A tyrosine on a helix is the landmark of this site on a bacterial NYN domain-containing protein. It stands beside a largely hydrophobic patch, which a 121-residue nanobody was modelled to cover. All structures and binding outcomes here were computed, not measured.

Target sequence: MQKPLDNFAYIDNTNLYKGCKAEGFKVDYIKFRRYLTERHKVKIAYMFIGFVAGNEEMYKQFQEWGYTLIFKPTIPNEGAIKGNCDAELVLQATIDFYEKKYEQAIIVTSDGDFACLVKFLQKSNSLGAILSPRLSERCSSLLKRIGVKITFLPEVKNLIEYIK

Starting nanobody: QVQLQESGGGLVQPGGSLRLSCAASGRTSNILIASWFRQAPGKEREFVATALWVLGMIFYADSVQGRFTVSRDNAKNTVYLQMNSLKPEDTAVYYCAIYAQVNKPNAYRYWGQGTQVTVSS

Modelled complex:
Amino acid sequence: MQKPLDNFAYIDNTNLYKGCKAEGFKVDYIKFRRYLTERHKVKIAYMFIGFVAGNEEMYKQFQEWGYTLIFKPTIPNEGAIKGNCDAELVLQATIDFYEKKYEQAIIVTSDGDFACLVKFLQKSNSLGAILSPRLSERCSSLLKRIGVKITFLPEVKNLIEYIK
Amino acid sequence: QVQLQESGGGLVQPGGSLRLSCAASGRTSNILIASWFRQAPGKEREFVATALWVLGMIFYADSVQGRFTVSRDNAKNTVYLQMNSLKPEDTAVYYCAIYAQVNKPNAYRYWGQGTQVTVSS
């Protein structure tokens, strides 16, 4: 007997934070985690974020708020790995697909660098949604041309915005 | 059962080139993803490159971008890392990992044993 799996979210945090700020609001990460659960059936919310020494309390807060952090080191010296959050996100989402970890993937970005991942997931009937931190006119045309439904987060900001 | 064997490492002068090979023994039908990592003495293992051919995407660490190239030959079950303009800081043991289909649709991850690259001034 097969049961439907829950969804996983793959969050480009810099794009989320900066994109929402550019559209005039700050994201409330507690509200956003709830939004992911309630609107998109997200069981695991992967947040791809650079590691910066001294930010450990912030990282603890994200984990307490229900995010699973995937770090890449920033460059503090020559021995540190300098990577690309895009690479880690794409790799994790693709491996999880082949390991059959999720029913559908929720991709949180407005960046066209993810277009190939989105096309793959769509062709595989495994794309749940794209959640764009930017409104349509500022969301990548590469994503829009795929022809999948994109939810523009500024249009639902009353559900996810931080209010002091 | 699939095993990976890296080869092509060795001693090279700064500015030189090497091509590493990562050959899969056993039966694979399609190499979907390949990654290269390296570990220098006293340092953590670091990412070098990941090719997701299934998506048409290839990522490189900033430290090797423009100097290193990943490729594959599915007929030979082999992944390559072409390393040009080598620097002393590229000295490390290089490891490959692949994600390959054996019985469709399932894919499995396989790891190599490593090959030493030494760039001596």

Numbering is sequential along each chain and follows no antibody scheme. At the start, binder Leu32, Val54 and Tyr99 gathered around that tyrosine, target Tyr98, while CDR2 spread over target Val90, Leu91, Thr94, Cys116, Leu117 and Phe120. Each mutant was made from the best design so far, called the parent, and compared with it.

## Mutant 1: T28V and A107F

Binder Thr28 in CDR1 had no lasting contact with the target, and Ala107 in CDR3 only grazed target Tyr98. With T28V and A107F introduced, the predicted verdict was improved binding, and both were kept. The pose shifted and Phe107 settled against Tyr98, while Val28 made no steady contact. The new aromatic pairing is the likelier explanation, although neither mutation was tested alone.

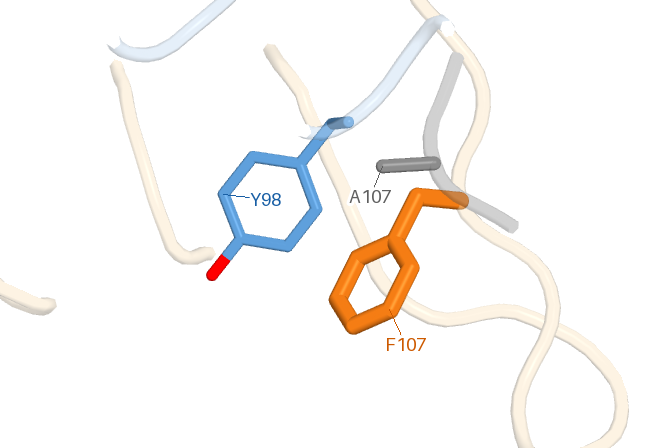
A107F beside target Tyr98, with the old side chain in gray, the new one in orange and the target in blue. These views use one predicted model apiece and draw its polar contacts as dashes; the text counts only contacts that most of the models share.

## Mutant 2: V54R

V54R replaced a CDR2 valine that lay against target Tyr98 and Phe120. Relative to the parent, predicted affinity was sharply lowered. The binder could no longer be placed reliably, probably because a long, charged arginine suited this aromatic spot poorly.

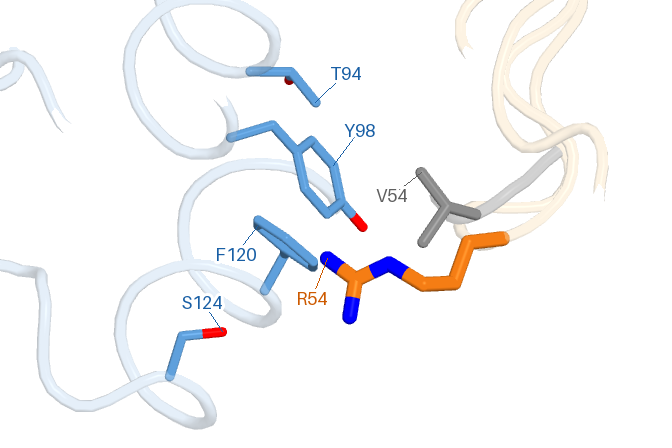
V54R laid onto the parent's pose, with target Thr94, Tyr98, Phe120 and Ser124.

## Mutant 3: L52I and L55Y

In CDR2, Leu52 covered target Val90, Leu91 and Thr94, and Leu55 met target Leu117 and Phe120. In the predictions, L52I with L55Y appeared to compromise binding severely. No trustworthy pose emerged. A tyrosine may have been too bulky or polar at position 55, but this pair could not separate the two effects.

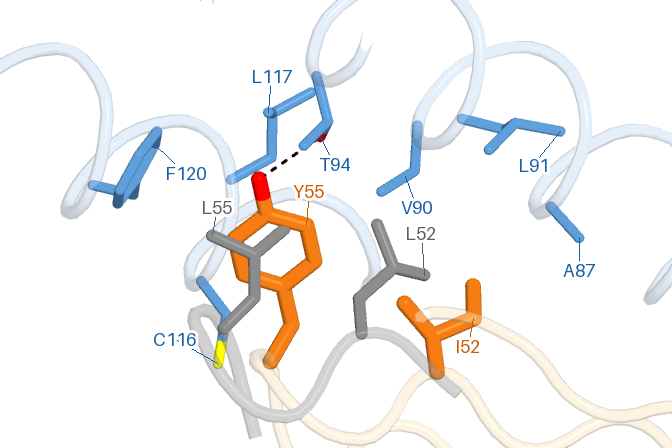
L52I and L55Y near target Val90, Leu91, Thr94, Leu117 and Phe120.

## Mutant 4: V54P

V54P put proline in place of the CDR2 valine touching target Tyr98 and Phe120. Against the parent, it won on predicted binding and was carried forward. Pro54 touched the same residues, so the contacts alone did not explain the gain. Proline is compact, sits well on aromatic faces and restricts the backbone, which may have steadied the loop.

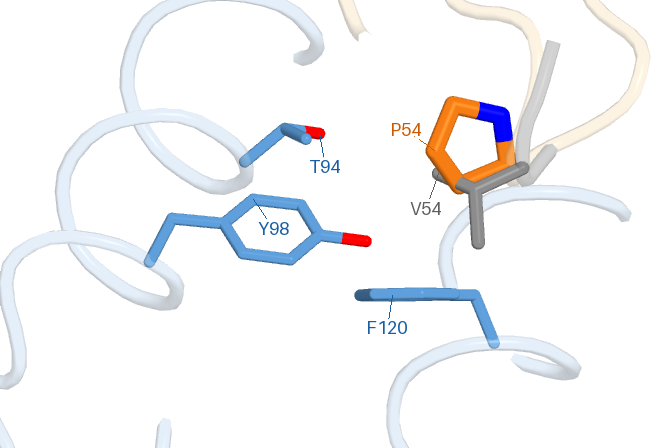
V54P with target Thr94, Tyr98 and Phe120.

## Mutant 5: L52I and Y99S

L52I altered the leucine over target Val90, Leu91 and Thr94, and Y99S shortened a CDR3 tyrosine that rested on target Ile95 in this parent. The binder's modelled hold on the target was far weaker. There was no dependable pose to inspect. Serine plausibly left Ile95 uncovered, though its effect was not isolated.

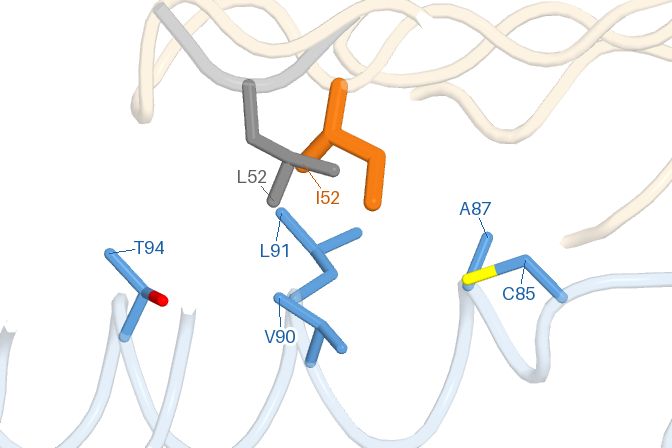
L52I among target Cys85, Ala87, Val90, Leu91 and Thr94.

## Mutant 6: L52Y and M57I

L52Y and M57I changed CDR2 residues that shared target Val90, with Leu52 also reaching target Leu91 and Thr94, and Met57 reaching target Cys116. The computed effect was strongly unfavorable for binding, and the binder's placement became uncertain. Tyrosine could have crowded the helix, or isoleucine could have lacked methionine's flexible reach.

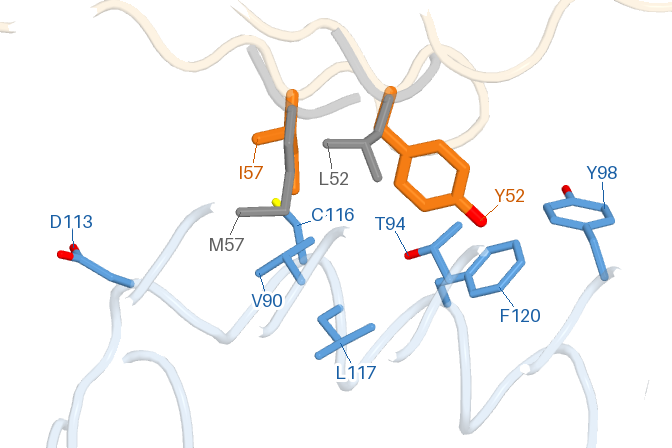
L52Y and M57I laid onto the parent's pose, near target Val90, Thr94, Cys116 and Leu117.

## Mutant 7: L52I and K104P

Binder Leu52 still sat on target Val90, Leu91 and Thr94, whereas Lys104 in CDR3 had no regular partner on the target. With L52I and K104P, the predicted verdict was an improvement, and this mutant became the parent.

Ile52 retained leucine's partners, Pro104 made no steady contact, and binder Ile33 picked up target Ile95. Proline may have stiffened CDR3, but the credit could not be divided. Since isoleucine was tolerated here, L55Y and Y99S became the likelier culprits in mutants 3 and 5.

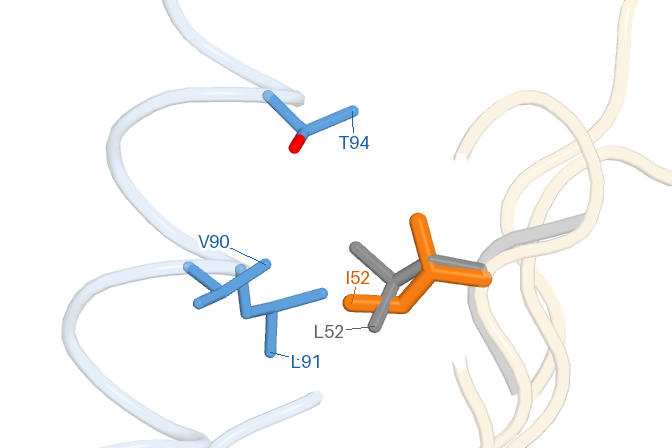
L52I with target Val90, Leu91 and Thr94.

## Mutant 8: S35G and Y99G

S35G and Y99G each removed a side chain. Ser35 in CDR1 had no persistent target contact, while Tyr99 lay against target Ile95 and Tyr98 and hydrogen-bonded to target Glu99. Predicted affinity fell far below the parent's, and no reliable complex was obtained. Losing the tyrosine's contacts is a reasonable explanation, although the glycines may also have loosened the binder.

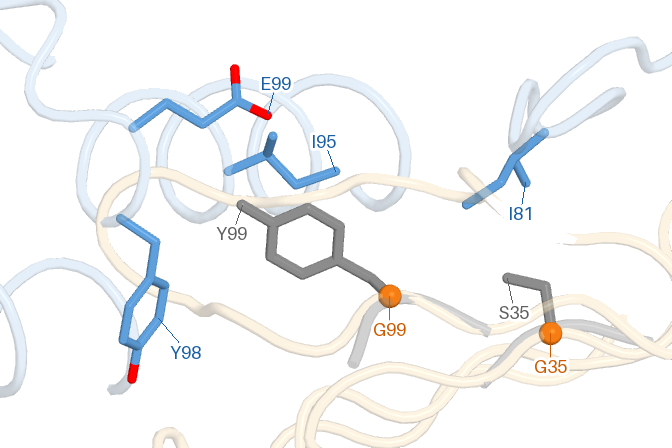
Y99G and S35G laid onto the parent's pose, with target Ile81, Ile95, Tyr98 and Glu99.

## Mutant 9: F59Q

Phe59 in CDR2 covered target Asp86, Ala87 and Val90, where a loop runs into the helix. As modelled, F59Q appeared to compromise binding badly, leaving no convincing pose. Because this was a lone mutation, it suggested that this end of the site needed a broad nonpolar face, which glutamine's amide cannot supply.

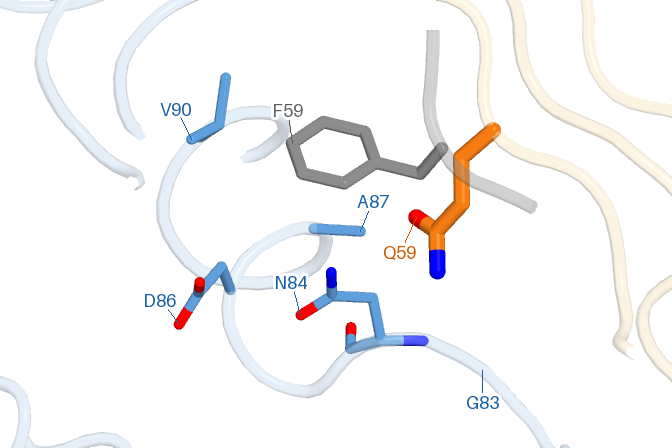
F59Q near target Gly83, Asn84, Asp86, Ala87 and Val90.

## Mutant 10: P54K and F59V

P54K replaced the proline touching target Tyr98, and F59V shrank the side chain over target Asp86, Ala87 and Val90. Against the parent, the pair lost heavily on predicted binding and could not be positioned with confidence. Either might have been responsible, since a positive charge at 54 and loss of the ring at 59 had each fared poorly alone.

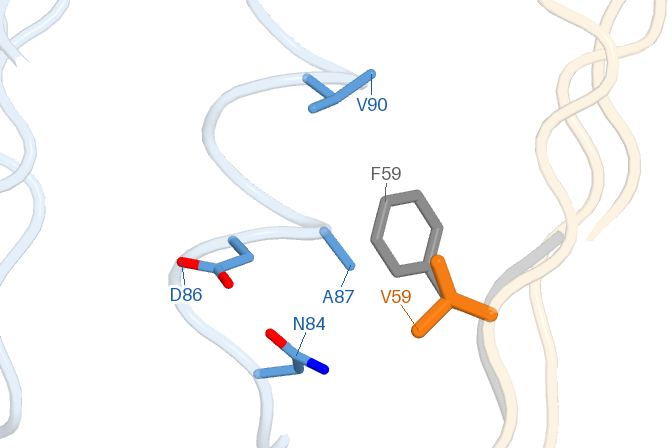
F59V laid onto the parent's pose, with target Asn84, Asp86, Ala87 and Val90.

## Mutant 11: L32I and Y99M

L32I changed a CDR1 leucine resting on target Tyr98. Y99M replaced the tyrosine that contacted target Ile95 and Tyr98 and hydrogen-bonded to Glu99. The binder's predicted hold was much stronger, and both mutations were kept.

Ile32 stayed on Tyr98, and Met99 lay along Ile95, Tyr98 and Glu99 without the hydrogen bond. Binder Ile33 traded target Ile95 for Thr94. Flexible methionine may have followed the helix surface better than a rigid ring, though L32I could also have contributed.

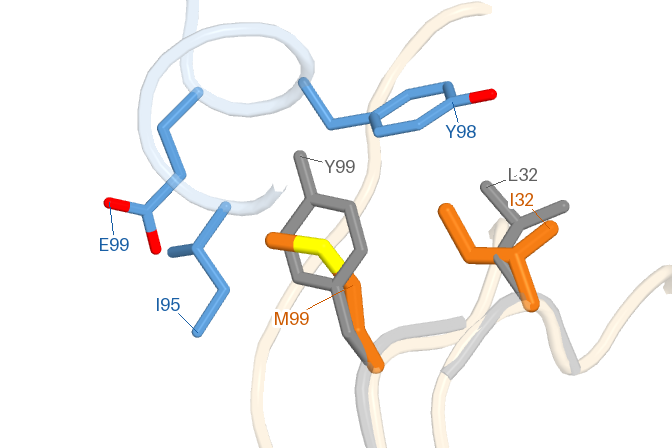
Y99M and L32I with target Ile95, Tyr98 and Glu99, the old binder laid onto the new pose.

## Mutant 12: I52N and M57L

I52N put a polar side chain where isoleucine had covered target Val90, Leu91 and Thr94, and M57L replaced the methionine on target Val90 and Cys116. The computed effect was very unfavorable for binding.

Asn52 retained only Thr94, to which it hydrogen-bonded, and Leu57 retained only Cys116. Binder Leu55 gained Cys116, but binder Thr50 lost Leu91. The new hydrogen bond apparently could not repay the lost hydrophobic packing on Val90 and Leu91.

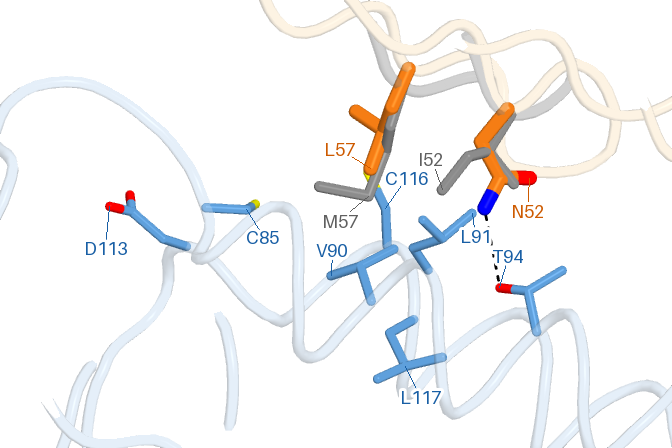
I52N and M57L near target Val90, Leu91, Thr94 and Cys116.

## Mutant 13: F107L

Phe107 in CDR3 leaned on target Tyr98. When F107L was introduced, the predicted verdict was a large impairment. Leu107 still reached Tyr98, but binder Met99 lost that residue, binder Ile33 lost target Thr94, and binder Arg109 lost its packing on target Ile95. The phenyl ring therefore seemed to help seat the surrounding interface in a way that leucine could not.

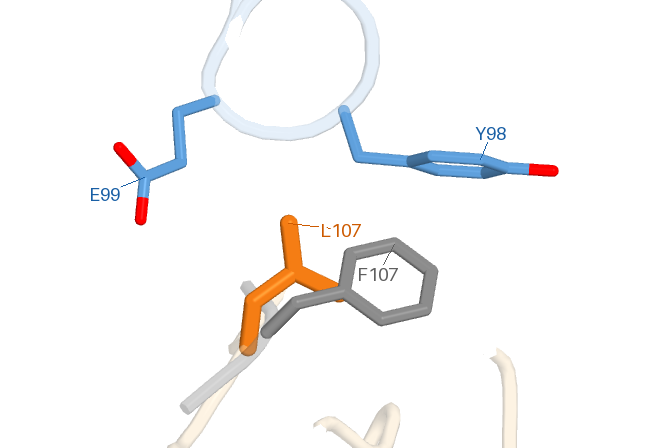
F107L with target Tyr98 and Glu99, the old binder laid onto the new pose.

## Mutant 14: I52T and R109K

I52T changed the isoleucine on target Val90, Leu91 and Thr94. R109K replaced a CDR3 arginine that lay on target Ile95 and formed a salt bridge with target Glu99. Relative to the parent, predicted affinity was greatly lowered, with no credible pose. Threonine offers less nonpolar surface, and lysine keeps the charge without the flat guanidinium group, so either could have mattered.

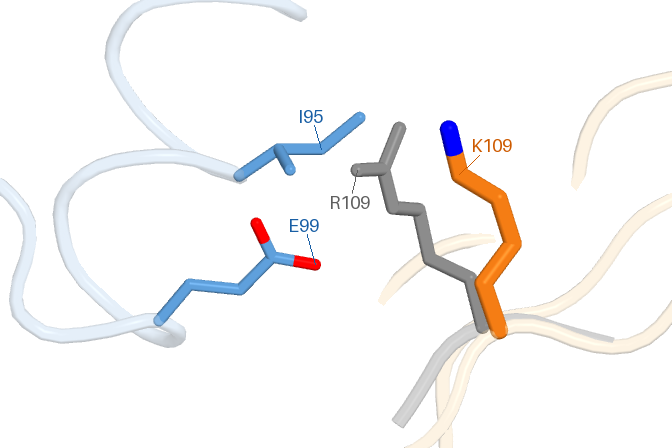
R109K laid onto the parent's pose, with target Ile95 and Glu99.

## Mutant 15: M99I

Binder Met99 spanned target Ile95, Tyr98 and Glu99. In the predictions, M99I appeared to weaken binding drastically. Ile99 touched only Ile95. Hydrophobicity alone seemed insufficient here, as the shorter, branched side chain presumably could not reach as far along the helix.

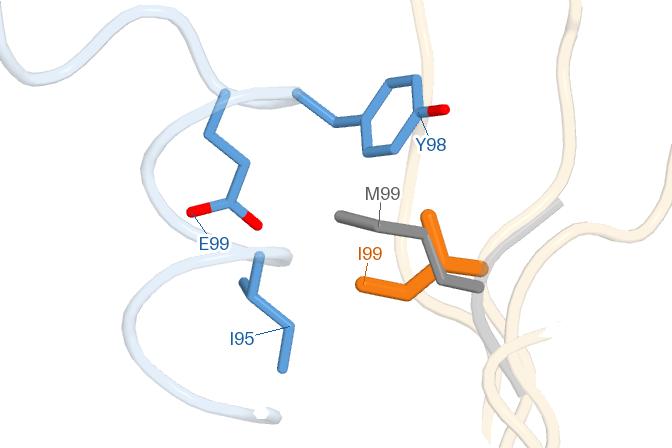
M99I with target Ile95, Tyr98 and Glu99.

## Mutant 16: F59L and R109V

F59L removed the ring that now covered target Cys85, Ala87 and Val90, and R109V removed the arginine that touched target Ile95 and paired with Glu99. Against the parent, the mutant lost by a wide margin on predicted binding.

Leu59 held only Ala87, and Val109 merely brushed Glu99. Binder Phe47 gained Ala87, while binder Thr50 lost target Leu91. Thinner packing and the missing salt bridge could each account for the decline.

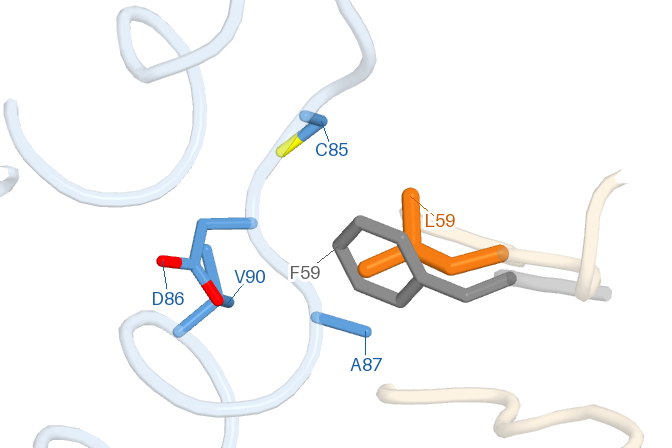
F59L with target Cys85, Asp86, Ala87 and Val90.

## The resulting design

Mutant 11 was the best overall, with a confidently modelled interface and far better predicted binding than the start. It carried T28V, L32I, L52I, V54P, Y99M, K104P and A107F.

Final nanobody: QVQLQESGGGLVQPGGSLRLSCAASGRVSNIIIASWFRQAPGKEREFVATAIWPLGMIFYADSVQGRFTVSRDNAKNTVYLQMNSLKPEDTAVYYCAIMAQVNPPNFYRYWGQGTQVTVSS

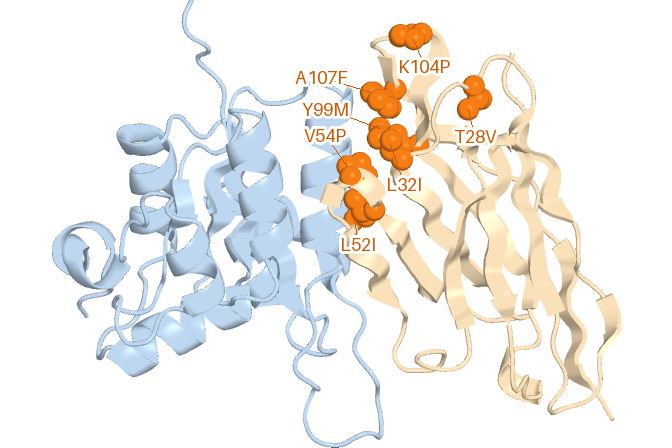
The final complex, with the target in pale blue, the binder in pale orange and the side chains that differ from the start as orange spheres.

The predictions favored close-fitting nonpolar cover along the target helix from Ala87 to Glu99. In CDR2, that meant isoleucine or leucine at 52 over target Val90, Leu91 and Thr94, and phenylalanine at 59 over Ala87 and Val90. Binder Leu55 and Met57 extended the cover to target Cys116, Leu117 and Phe120.

Around target Tyr98, they favored a compact proline at binder position 54, an aromatic ring at 107, and a long, flexible methionine at 99 together with isoleucine at 32. Binder Arg109 supplied a salt bridge to target Glu99, though its value was never tested alone.

The clearest things to avoid, each predicted to be costly by itself, were arginine at 54, glutamine at 59, isoleucine at 99 and leucine at 107. With less certainty, paired mutations also argued against polar or bulky residues at 52, tyrosine at 55, smaller aliphatic residues at 59 and very small residues at 99.